# Mutating a minibinder against Aurantiacibacter thymidylate synthase

The target is thymidylate synthase from Aurantiacibacter.

Target sequence: MTSVNIETKSKITKTDDCVETVVDEELVLMNIVSGVFYSLKDTGRRAWELLEGEQTFGALVDAMCSEYDVAEQTCRTELAKLIGDLEERSLVQVG

Starting binder: SKEKFNSFFARLIKTDTSPETVKRILIKLAKQVPPEKKPKIIRILYQRGFDEIDESIIIEILNN

The predicted pose of the binder on its target:
């Protein structure tokens, strides 16, 4: 099992290769280099929406915990998985 | 409770998604992106082998 570790001060930035649109209340993302689509809904879509502008991982965790009834460690773990998936697909950069 | 929390998830759009739906998504994206990104999406449209991608659709994309 590969563990995804993202430091609280790490900056999360949407990449220039990512384009997005909304279809049937799902946020559809595409990497224009690979042509592969990625679909986010519910909490994953909300996390993406909170990345407007430059956002640190810690700030993203705090925002999600303020909106959702979830333990901080659970939110941190799940969000790191999402960000890792997005980074693997070149939809975000982790700085 | 407030907002219900579920596991974060994301998925690749599967090949069993309707060809018409995939085509509409690609055209919508192509119209929305800056002009310099449109050729790459148009290439993806052709690579996917959709029927009925004619010049009128391409002209529409390029003029938006």
């Amino acid at each position: 099992m590969t563990s995804v570790n993202i430091e609280t001060k790490s900056k999360i930035t949407k990449t220039d290769d990512c384009v997005e649109t909304v279809v049937d209340e799902e946020l559809v993302l595409m990497n224009i280099v690979s042509g592969v689509f990625y679909s986010l809904k519910d909490t994953g879509r909300r996390a993406w929406e909170l990345l407007e502008g430059e956002q640190t991982f810690g700030a993203l965790v705090d925002a999600m915990c303020s909106e959702y009834d979830v333990a901080e460690q659970t939110c941190r773990t799940e969000l790191a998985k999402l960000i890792g998936d997005l980074e693997e697909r070149s939809l975000v950069q982790v700085g | 409770s407030k907002e219900k929390f579920n596991s974060f998830f994301a998925r690749l759009i599967k090949t069993d998604t309707s060809p018409e739906t995939v085509k509409r998504i690609l055209i919508k994206l192509a119209k929305q992106v800056p002009p310099e990104k449109k050729p790459k999406i148009i290439r993806i449209l052709y690579q996917r082998g959709f029927d009925e991608i004619d010049e009128s659709i391409i002209i529409e994309i390029l003029n938006n």

All structures and binding outcomes here come from prediction, not measurement.

## The first helix and the N-terminal loop

With the binder's Val33 mutated to Leu, predicted binding is about that of the starting design, our initial reference. Either side chain, just past the first helix, rests against target Val19. Elsewhere, binder Ile25 picks up target Val28, while binder Ala10 and Ile41 lose target Tyr38 and Met30, respectively. Val33 stays.

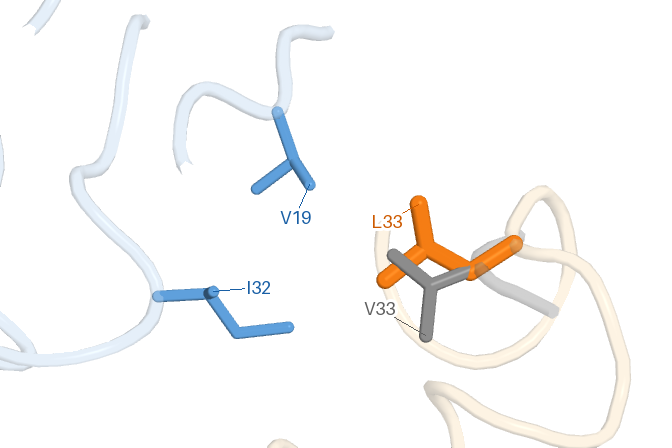
Val33 to Leu near target Val19 and Ile32, with the old side chain gray, the new one orange and target residues blue. The close-ups each come from a single predicted structure, whose polar contacts are dashed; the description keeps to bonds found in a majority of the models.

The bottom line on Asn6 to Ser is that predicted binding is unaffected. This loop residue hydrogen-bonds to target Thr43 through its backbone, which serine does too. The reference keeps Asn6.

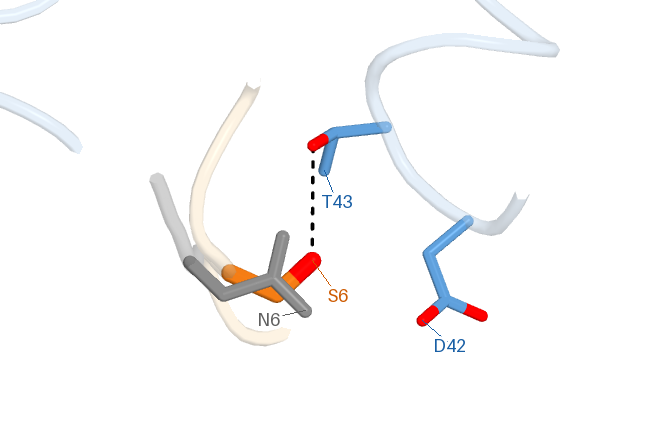
Asn6 to Ser beside target Asp42 and Thr43.

Carrying Gln32 to His and Val33 to Phe, the binder is predicted to bind worse than the reference. Gln32, in the first helix, normally hydrogen-bonds to target Thr21, and Val33 covers target Val19. The mutant cannot be placed reliably on the target and is dropped. Two rings may crowd this spot, but either mutation alone could be responsible.

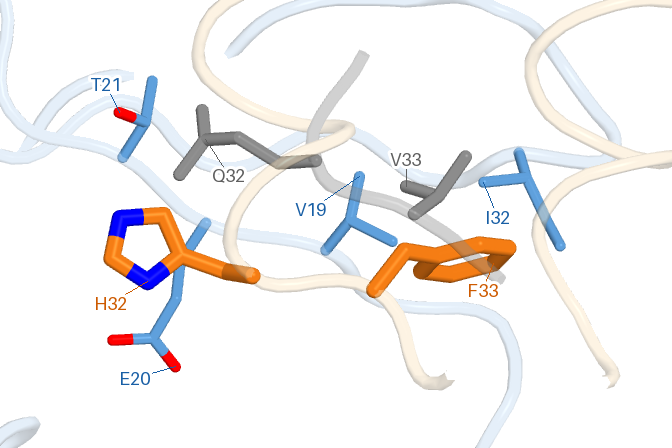
Gln32 to His and Val33 to Phe, with target Val19, Glu20, Thr21 and Ile32.

Mutating Ser1 to Ala is expected to leave an equally good binder. The terminal serine only grazes target Asp69 and alanine finds no lasting partner, so there seems little to lose. Ser1 stays.

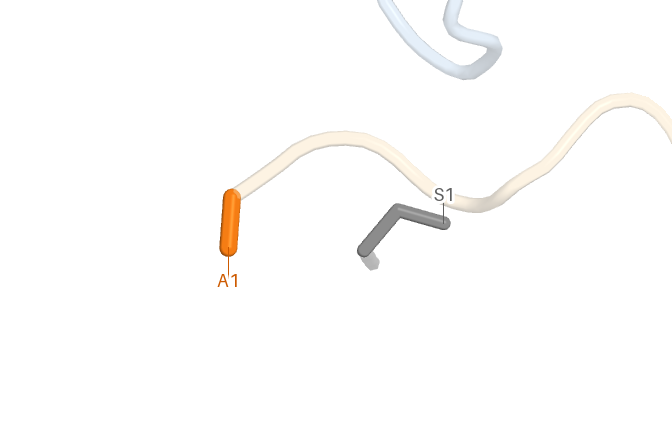
Ser1 to Ala, with the old binder superimposed on the new pose.

In the Ile25 to Glu mutant, the binder's modelled hold on the target is weaker. Ile25 reaches from the first helix to target Val23 and Phe37. The mutant's pose is uncertain, but burying a carboxylate against those hydrophobic side chains would probably be costly. Ile25 is retained.

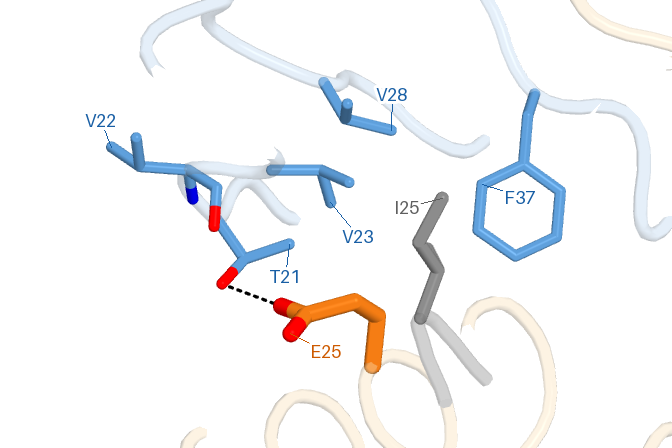
Ile25 to Glu, with target Val23, Val28 and Phe37 among the residues drawn.

As for Ile13 to Val, predicted binding improves. In the binder's N-terminal loop, Ile13 leans on target Val28 and Phe37. Valine gives up both and pairs its backbone with that of target Ser39, a role previously held by binder Arg11. Binder Leu12 gains target Leu40 and Leu86, and binder Lys14 gains target Val36, although binder Ala10 leaves target Tyr38. The loop appears to shift register along the target strand, so the benefit probably lies in how the whole segment sits. This mutant becomes the reference.

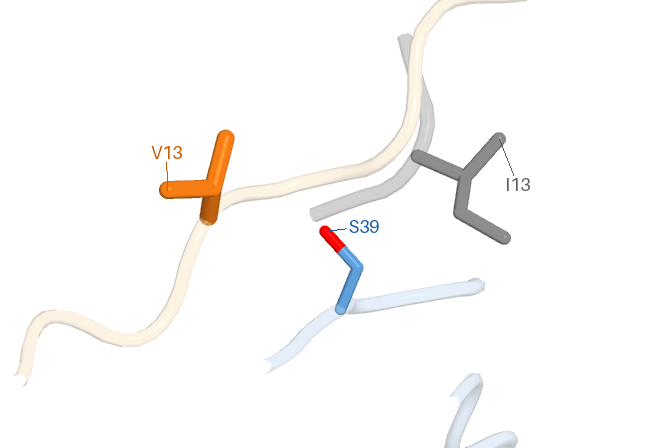
Ile13 to Val at target Ser39, with the old binder superimposed on the new pose.

## The target's sheet and helical face

For Leu26 to Lys with Lys40 to Pro, the bottom line is far poorer predicted binding. Leu26, in the first helix, covers target Met30 and Phe37, while Lys40, in the second, lies against target Ile32. No dependable pose emerges. A charge on the hydrophobic patch and a proline in a helix are both plausible causes, and this pair cannot separate them. Neither is kept.

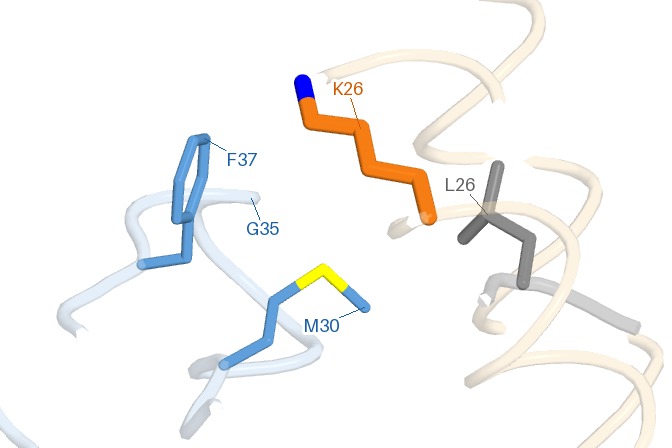
Leu26 to Lys near target Met30, Gly35 and Phe37.

Carrying Phe9 to Val, the binder is computed to bind like the reference, where this loop ring now touches target Glu78. Valine loses that contact, but binder Asn6 regains its backbone bond to target Thr43 and binder Phe8 reaches target Gly44, perhaps compensating. Phe9 stays.

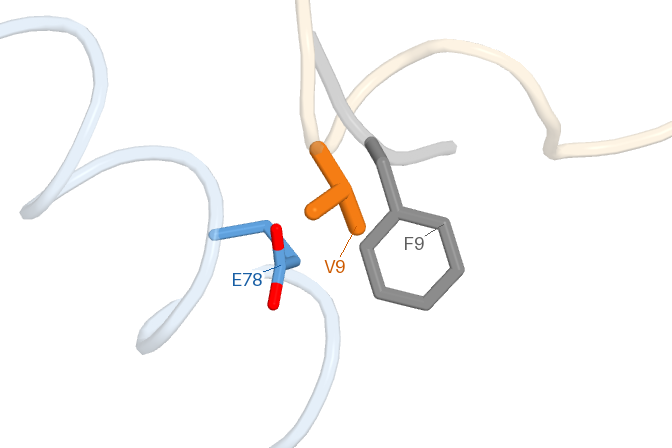
Phe9 to Val beside target Glu78.

Changing Arg48 to Leu is expected to leave a weaker binder. From the second helix, arginine donates a hydrogen bond to the backbone of target Gly35. Leucine's side chain cannot, and it makes no persistent contact; binder Ile41 also slips off target Ile32. The arginine may help anchor this helix, and it is kept.

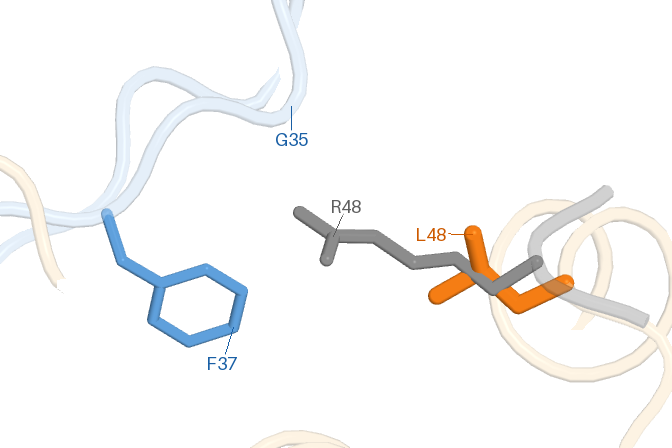
Arg48 to Leu near target Gly35 and Phe37.

In the mutant combining Phe8 to Leu and Leu26 to Arg, the predicted hold is far weaker. Phe8 nestles among target Thr43, Met64, Tyr68, Val70, Cys75, Glu78 and Leu79, a pocket that leucine may underfill. Arginine meanwhile puts a charge where Leu26 meets target Met30 and Phe37. With two changes and no trustworthy pose, the blame cannot be assigned, and both are discarded.

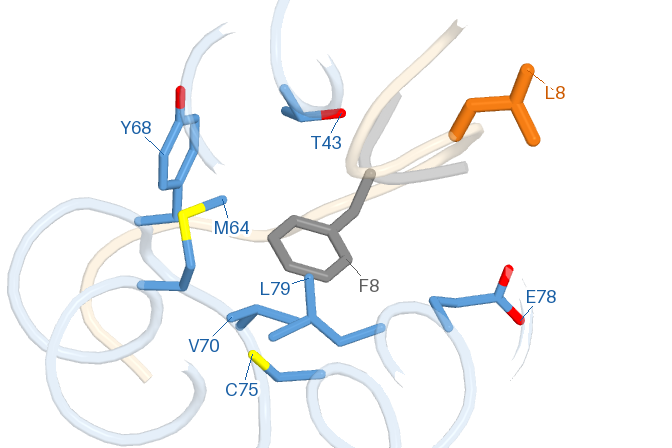
Phe8 to Leu, overlaid on the earlier design's pose, amid target residues including Met64, Tyr68, Val70 and Leu79.

When it comes to Ile41 to Phe, predicted binding suffers badly. This second-helix position trades target Ile32 for Met30. Back in the loop, binder Leu12 loses target Leu40 and Leu86, and binder Lys14 loses target Val36, the very contacts that came with Val13. The larger ring may alter how the whole binder seats. Ile41 stays.

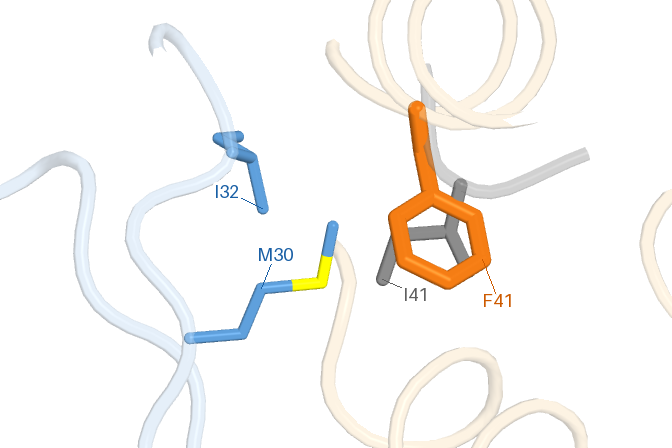
Ile41 to Phe with target Met30 and Ile32.

The upshot of Thr17 to Tyr is improved predicted binding. Threonine, in the loop before the first helix, has no stable target contact, whereas tyrosine reaches target Val28. Binder Thr15 also settles against target Ser39, and the backbone of binder Phe9 bonds to target Thr43. The ring probably covers hydrophobic surface beyond threonine's reach and steadies the loop. Tyr17 joins Val13 in the reference.

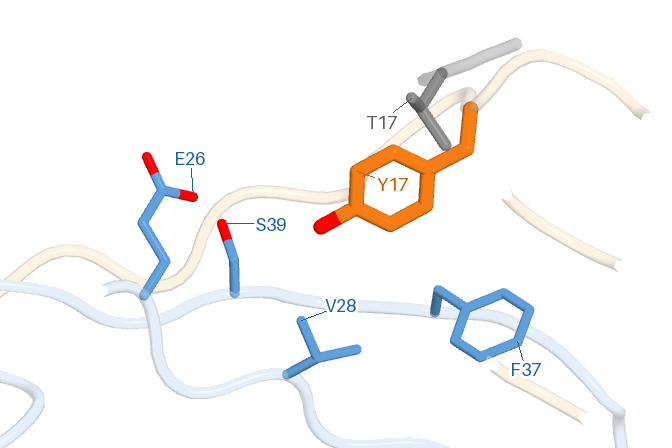
Thr17 to Tyr with target Glu26, Val28, Phe37 and Ser39.

## The third helix and the rim of the interface

With Ile61 changed to Leu, the binder is predicted to bind like the reference. Neither side chain engages the target from this third-helix position, and Ile61 is left in place.

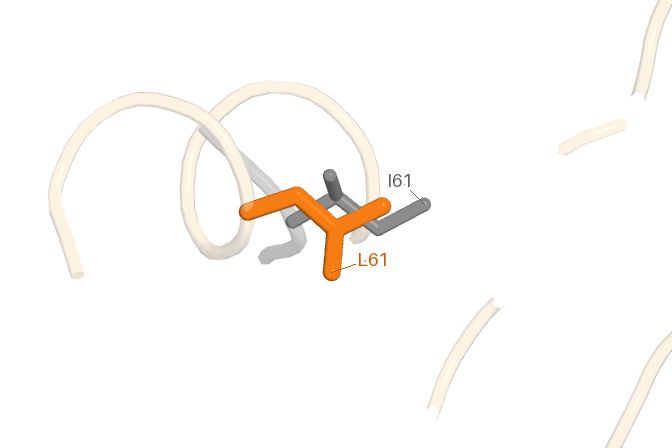
Ile61 to Leu, with no target residue near enough to draw.

Switching Lys14 to Glu leaves an equally good binder in the model. Both loop side chains lie against target Val36 and Tyr38, which suggests that the contact uses their aliphatic stems and cares little about charge. Lys14 stays.

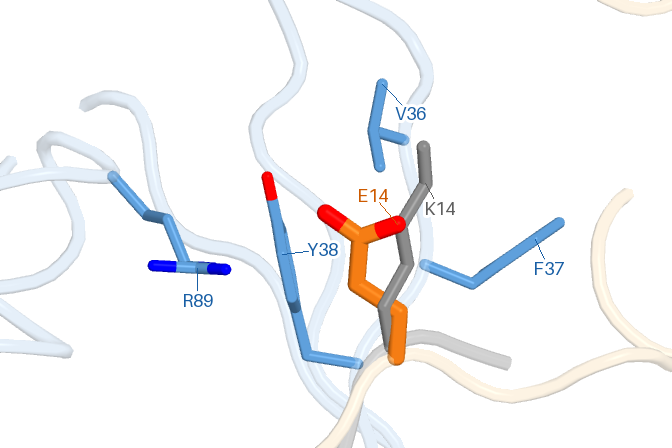
Lys14 to Glu near target Val36, Phe37, Tyr38 and Arg89.

In the mutant with Glu3 to Trp and Phe5 to Thr, the computed hold is essentially unchanged. In the reference, both positions merely brush target Asp69. Both new residues make backbone hydrogen bonds with it, Trp3 meets target Tyr68, Thr5 touches target Asp69 and Val70, and binder Lys2 also reaches Asp69. The contacts do not explain why this brings no gain. Neither mutation is carried forward.

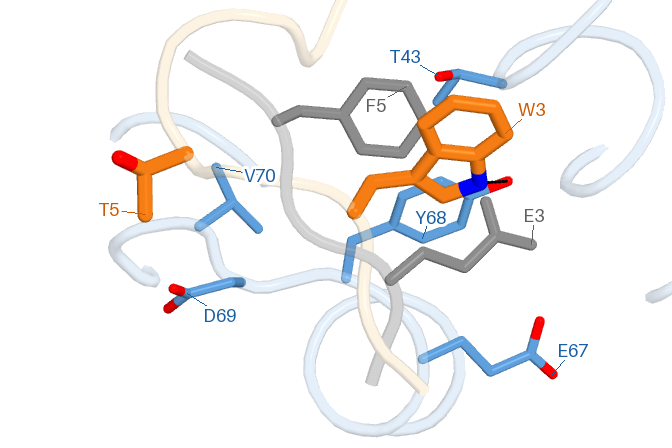
Glu3 to Trp and Phe5 to Thr, with target Thr43 and Glu67 through Val70.

As for the binder's Thr15 to Gln and Thr21 to Lys, predicted binding improves. Gln15 keeps the loop's backbone pairing with target Phe37 and its contacts with target Tyr38 and Ser39. It gives up threonine's additional hydrogen bond to the Phe37 backbone, but lies against that residue and hydrogen-bonds to Ser39. In the first helix, Lys21 replaces an unengaged threonine and forms salt bridges with target Asp24 and Glu26.

Binder Tyr17 also gains a hydrogen bond to target Glu26, and binder Lys2 and Leu12 reach target Asp69 and Leu91, respectively. Charge complementarity and glutamine's longer reach could each contribute, but neither is tested alone. Both mutations enter the reference.

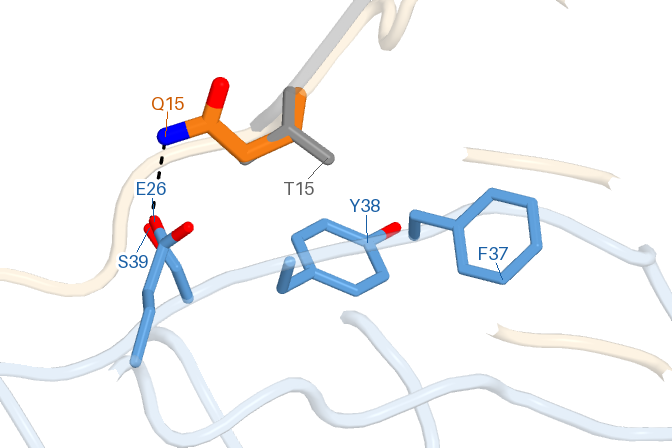
Thr15 to Gln with target Glu26, Phe37, Tyr38 and Ser39.

## The whole interface

The best design carries Ile13 to Val, Thr15 to Gln, Thr17 to Tyr and Thr21 to Lys. It is predicted to bind far better than the start, with a confidently modelled interface.

Final binder: SKEKFNSFFARLVKQDYSPEKVKRILIKLAKQVPPEKKPKIIRILYQRGFDEIDESIIIEILNN

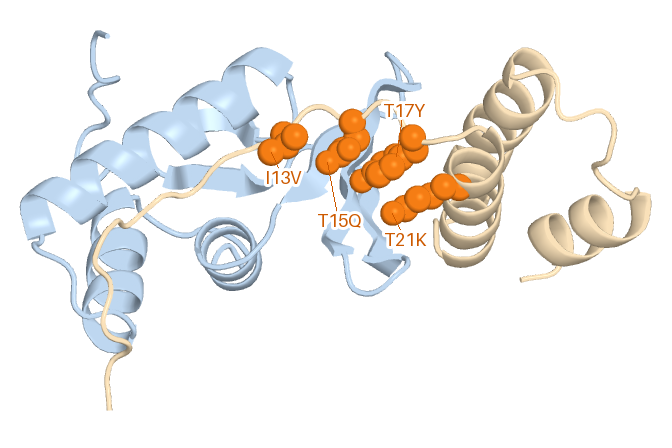
The final complex, with the target pale blue, the binder pale orange and side chains that differ from the start as orange spheres.

The predictions favor a binder loop that pairs its backbone with the target strand, Val13 at target Ser39 and Gln15 at target Phe37. Valine is preferred to isoleucine at position 13, and tyrosine to threonine at 17, over target Val28. In the favored pose, binder Phe8 fills the pocket by target Met64 and Leu79, and binder Leu12 sits among target Leu40, Leu86 and Leu91.

On the binder's helices, the predictions favor aliphatic side chains at 25, 26 and 41, facing target Val23, Met30, Ile32 and Phe37. Polar contacts surround these: binder Arg48 to target Gly35, binder Gln32 to target Thr21, and binder Lys21 to the target's acidic Asp24 and Glu26. The evidence for binder positions 8, 15, 21, 26 and 32 comes only from contacts and paired mutations.

The changes to avoid, by prediction, are glutamate at 25, a bulky ring at 41 and leucine at 48. So are the pairs that put rings at 32 and 33, or a positive charge at 26 alongside Pro40 or Leu8. The substitutions tried at 1, 3, 5, 6, 9, 14 and 61 make little predicted difference, even where they add contacts.